Nanobody substitutions against a Moritella DUF2787 protein

The target is a DUF2787 domain-containing protein from Moritella, or possibly one domain of it: MKLNFDSDSLLVPVTQDLMNLLAKVAQEQEIPTGTNTIVFNFRDSTYSNKKGGYHPVEISITCNGGLWQFDYITSFSYQGYPYPELAKEIDFDMSNGTGLVYPLPMRALHEVMDFYPTWEMNFIDYQDSGAFDEVKLSTF

The starting nanobody, numbered sequentially along its chain, is: QVQLVESGGALVQPGGSLRLSCAASGFTISIRILRWYRQAPGKEREWVAGMLPGSGITSYEDSVKGRFTISRDDARNTVYLQMNSLKPEDTAVYYCNVRLFQEYWGQGTQVTVSS

Every structure and binding effect described here is predicted by computation, not measured.

What happens with F101Y, where the binder's CDR3 residue Phe101 shares a backbone hydrogen bond with target His55 and nestles among Val57, Trp119, Asn122, Phe123, Tyr126 and Phe132? The variant ranks far lower than the starting design, which remains the template for further substitutions. No reliable pose emerges. This largely aromatic pocket may lack room or a partner for the added hydroxyl.

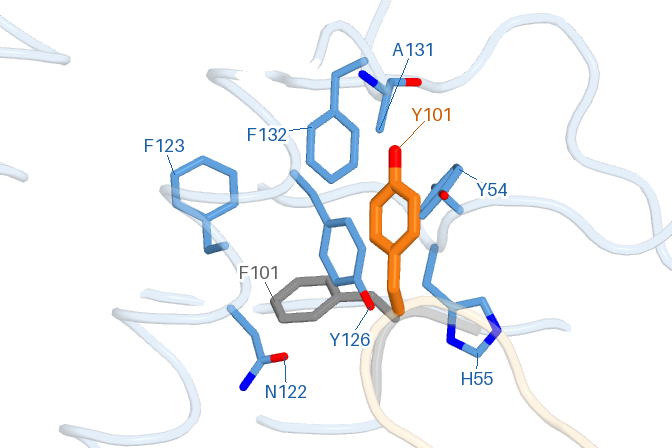
F101Y laid onto the earlier pose near target His55, Phe123, Tyr126 and Phe132, with the old side chain gray, the new one orange and target residues blue. Dashes in these pictures mark polar contacts in a single prediction; only those that persist from model to model count as bonds in the text.

How does P53H fare in CDR2, where proline rests against the target's helical Phe115 and Thr118? It is expected to hurt badly and is dropped. Its placement is uncertain, but histidine may be too bulky here, or the loop may need proline's rigidity.

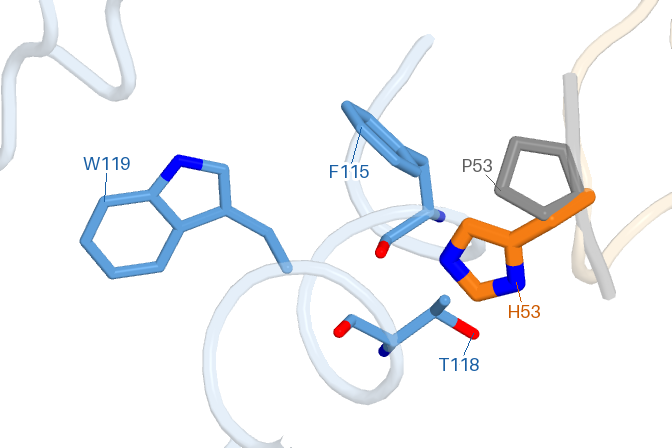
P53H laid onto the earlier pose beside target Phe115, Thr118 and Trp119.

What about R99Y, which replaces a CDR3 arginine that touches target His55 and forms a salt bridge with Glu89? This variant ranks higher and becomes the template. The tyrosine lies against Glu89 and hydrogen-bonds to the backbone of target Tyr102, a fit that apparently outweighs the lost charge pair.

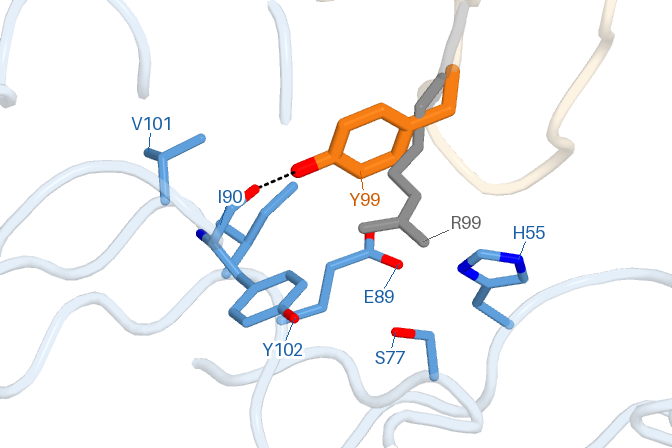
R99Y among target His55, Glu89, Ile90 and Tyr102.

What does L100N do to the neighboring CDR3 leucine, which contacts target Phe115, Trp119 and Asn122? The ranking falls steeply, so leucine stays. The complex cannot be modelled with confidence, probably because a polar amide covers this aromatic surface poorly.

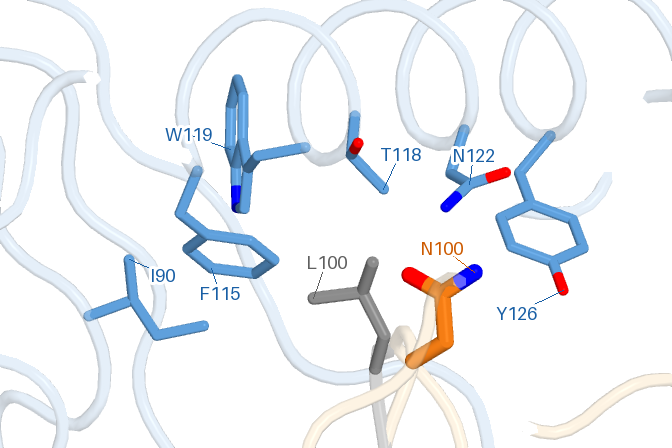
L100N near target Phe115, Trp119 and Asn122.

In CDR1, Arg32 hydrogen-bonds to target Asn122 and Tyr126, so what follows from R32F? The variant ranks far higher and takes over as the template. Yet the phenylalanine makes no lasting contact with the target, and binder Leu100 loses touch with Trp119. The contacts do not explain the gain, though an effect on loop shape is possible.

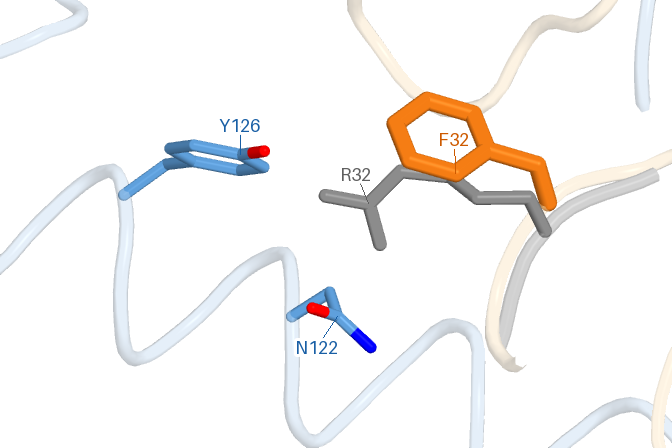
R32F with target Asn122 and Tyr126.

How do R35N and Q102R work together, given that CDR1's Arg35 touches target Pro103 and hydrogen-bonds to the Tyr102 backbone, while CDR3's Gln102 lies against target Tyr54? The pair is expected to help, and both join the template. Binder Asn35 keeps the Pro103 contact without the hydrogen bond, Arg102 still meets Tyr54, and Tyr99 now leans on target Tyr102. A shorter residue at 35 may let Tyr99 settle, but neither substitution can be credited alone.

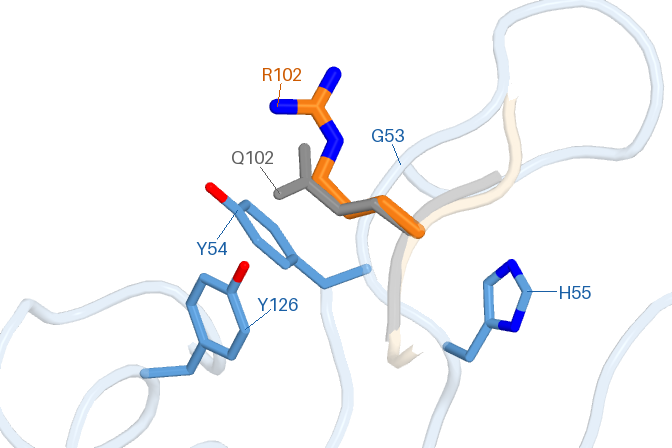
Q102R, one of the two substitutions, near target Tyr54, His55 and Tyr126.

What comes of S59E, at a CDR2 serine touching target Leu104? The ranking hardly moves, and serine is kept. Glutamate retains that contact, reaches Pro105 and forms a salt bridge with target Arg107. The bridge may only repay the cost of drawing both charges away from water.

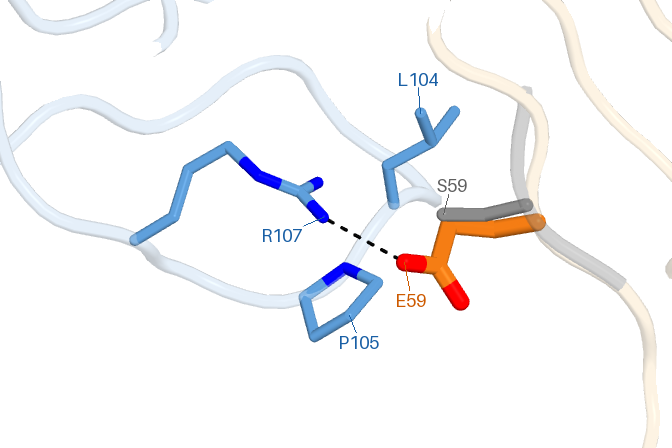
S59E beside target Leu104, Pro105 and Arg107.

Where does L52N lead, with the CDR2 leucine sitting against target Val101 and Leu104? It ranks lower and is set aside. Asparagine only grazes those residues, which suggests that this greasy patch needs a nonpolar partner.

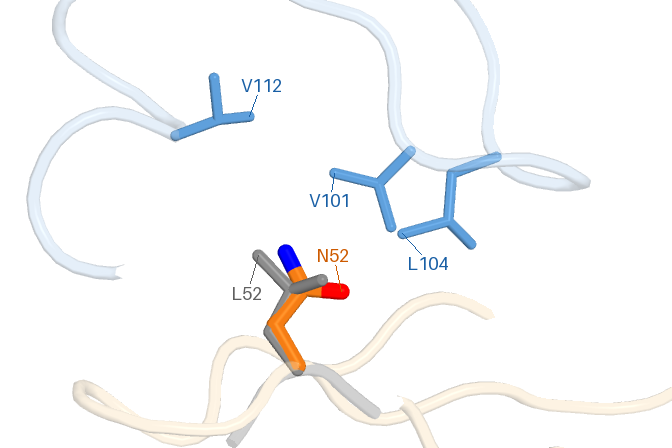
L52N near target Val101, Leu104 and Val112.

What is the effect of N35K on the binder asparagine that rests on target Pro103? A large drop in rank leaves the template unchanged. Lysine scarcely reaches target Tyr102 and Pro103. Binder Tyr99 shifts to target His55, giving up its hold on Tyr102 and its hydrogen bond to the Glu89 backbone. New hydrogen bonds from Tyr99 to His55 and from binder Ser59 to target Arg107 evidently do not compensate. The long, charged side chain may disturb how Tyr99 sits.

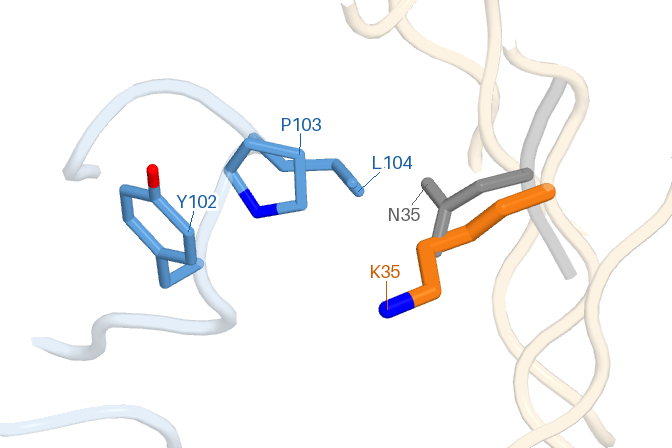
N35K next to target Tyr102, Pro103 and Leu104.

And Y99D, where the template's tyrosine contacts target Glu89, Ile90 and Tyr102 and hydrogen-bonds to the backbones of Glu89 and Tyr102? This substitution is expected to hurt severely and is discarded. Aspartate loses those interactions and puts a negative charge close to Glu89, so repulsion probably compounds the loss of the ring.

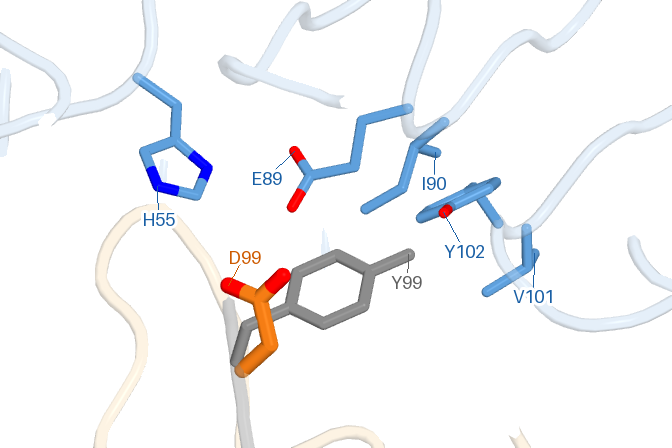
Y99D among target Glu89, Ile90 and Tyr102.

What if L52Q and S59H are combined in CDR2, where Leu52 touches target Val101 and Leu104, and Ser59 touches Leu104? The variant ranks below the template, and neither is adopted. Gln52 merely brushes target Val101, Glu111 and Val112, while His59 keeps the Leu104 contact and hydrogen-bonds to Arg107. Given L52N, losing the leucine is the likelier cause, although this pair cannot separate the two effects.

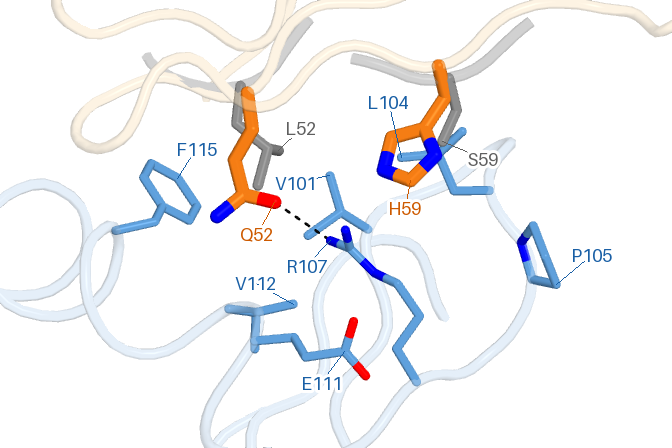
L52Q and S59H near target Val101, Leu104, Arg107, Glu111 and Val112.

How does L100F compare, now that the binder's leucine contacts target Phe115 and Asn122? It ranks about level, so leucine remains. The ring also reaches target Thr118 and Trp119, and binder Phe101 picks up Phe132, but binder Ile33 loses target Ile90. These shifts may cancel. Taken with L100N, this suggests that nonpolar character matters more here than exact size.

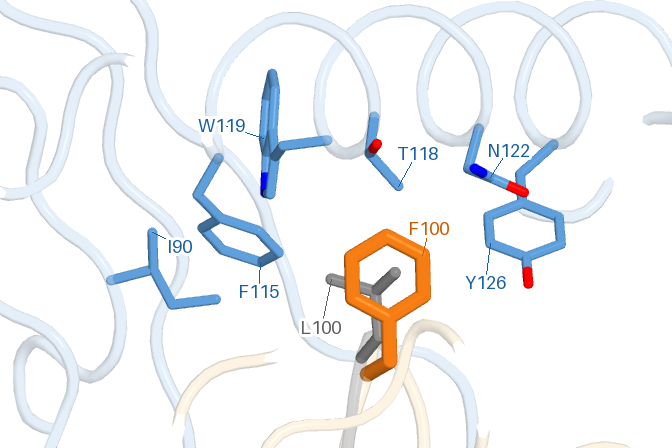
L100F beside target Phe115, Thr118, Trp119 and Asn122.

What does Y99R do, restoring the original arginine in place of the tyrosine that lies against target Glu89, Ile90 and Tyr102? It ranks lower, and tyrosine stays. Arginine regains the His55 contact and the Glu89 salt bridge, and also hydrogen-bonds to the Tyr102 backbone, but binder Asn35 loses target Pro103. Since both residues can bond to Tyr102, tyrosine's advantage probably lies in how its ring fits.

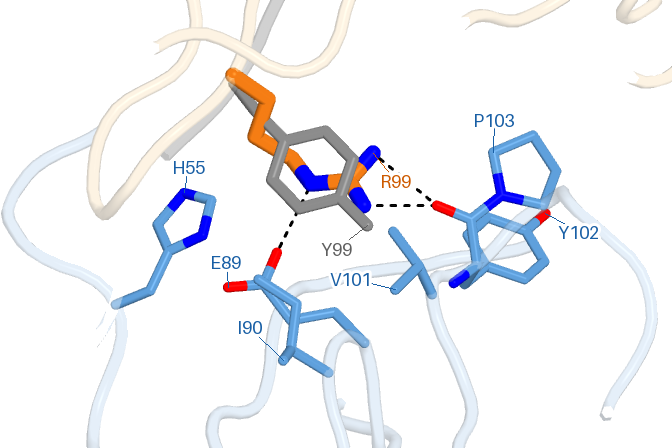
Y99R among target His55, Glu89, Tyr102 and Pro103.

What results from I57Y, at a CDR2 isoleucine that only skims target Leu104, Arg107 and Glu111? It is expected to make little difference and is not carried forward. Tyrosine makes fuller contact with Leu104 and Arg107, but this spot may be too exposed for that to count.

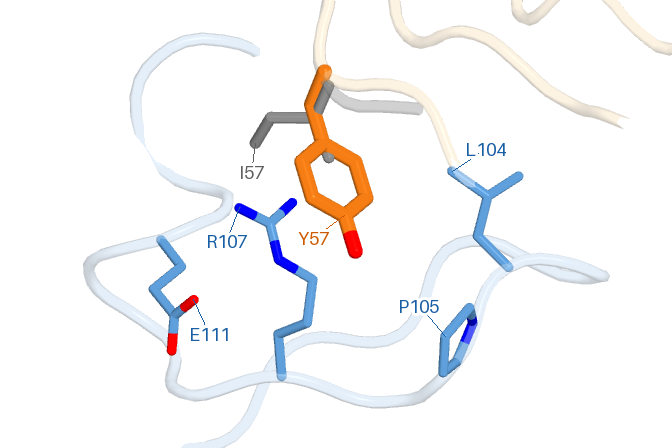
I57Y near target Leu104, Arg107 and Glu111.

How does R102F turn out, where the CDR3 arginine lies against target Tyr54? The rank is much the same, and the template keeps arginine. Phenylalanine touches both Tyr54 and target Tyr126, while binder Tyr99 loses its hydrogen bond to the Glu89 backbone, perhaps an even trade.

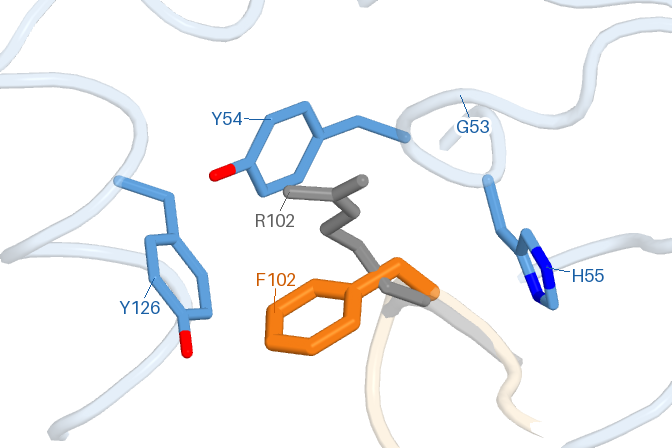
R102F near target Tyr54, His55 and Tyr126.

Which design is best overall? The template carrying R32F, R35N, R99Y and Q102R ranks far higher than the start and has a confidently predicted interface. Its sequence is: QVQLVESGGALVQPGGSLRLSCAASGFTISIFILNWYRQAPGKEREWVAGMLPGSGITSYEDSVKGRFTISRDDARNTVYLQMNSLKPEDTAVYYCNVYLFREYWGQGTQVTVSS

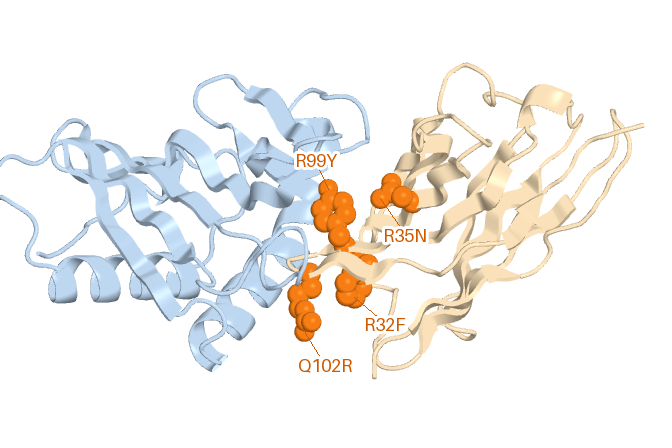
The whole final complex, with the target pale blue, the binder pale orange and the side chains that differ from the start as orange spheres.

What does this target want from a binder? The predictions favor a largely nonpolar core: binder Phe101 in the pocket around target Trp119 and Phe123, leucine or phenylalanine at 100 and proline at 53 against target Phe115, and Leu52 against target Val101 and Leu104. At 99 they prefer tyrosine, which combines ring contacts with hydrogen bonds to the target backbone. Binder Ile31, Ile33, Glu44 and Trp47 also touch the target but are untested.

Phenylalanine is favored at binder position 32 for reasons the contacts leave open, and Asn35 and Arg102 are supported as a pair. Positions 57, 59 and 102 tolerate the single substitutions tried, though their extra contacts bring no predicted gain. The predictions argue against a hydroxyl on the ring at 101, histidine at 53, polar amides at 52 or 100, lysine at 35, and charge at 99, especially a negative one facing target Glu89.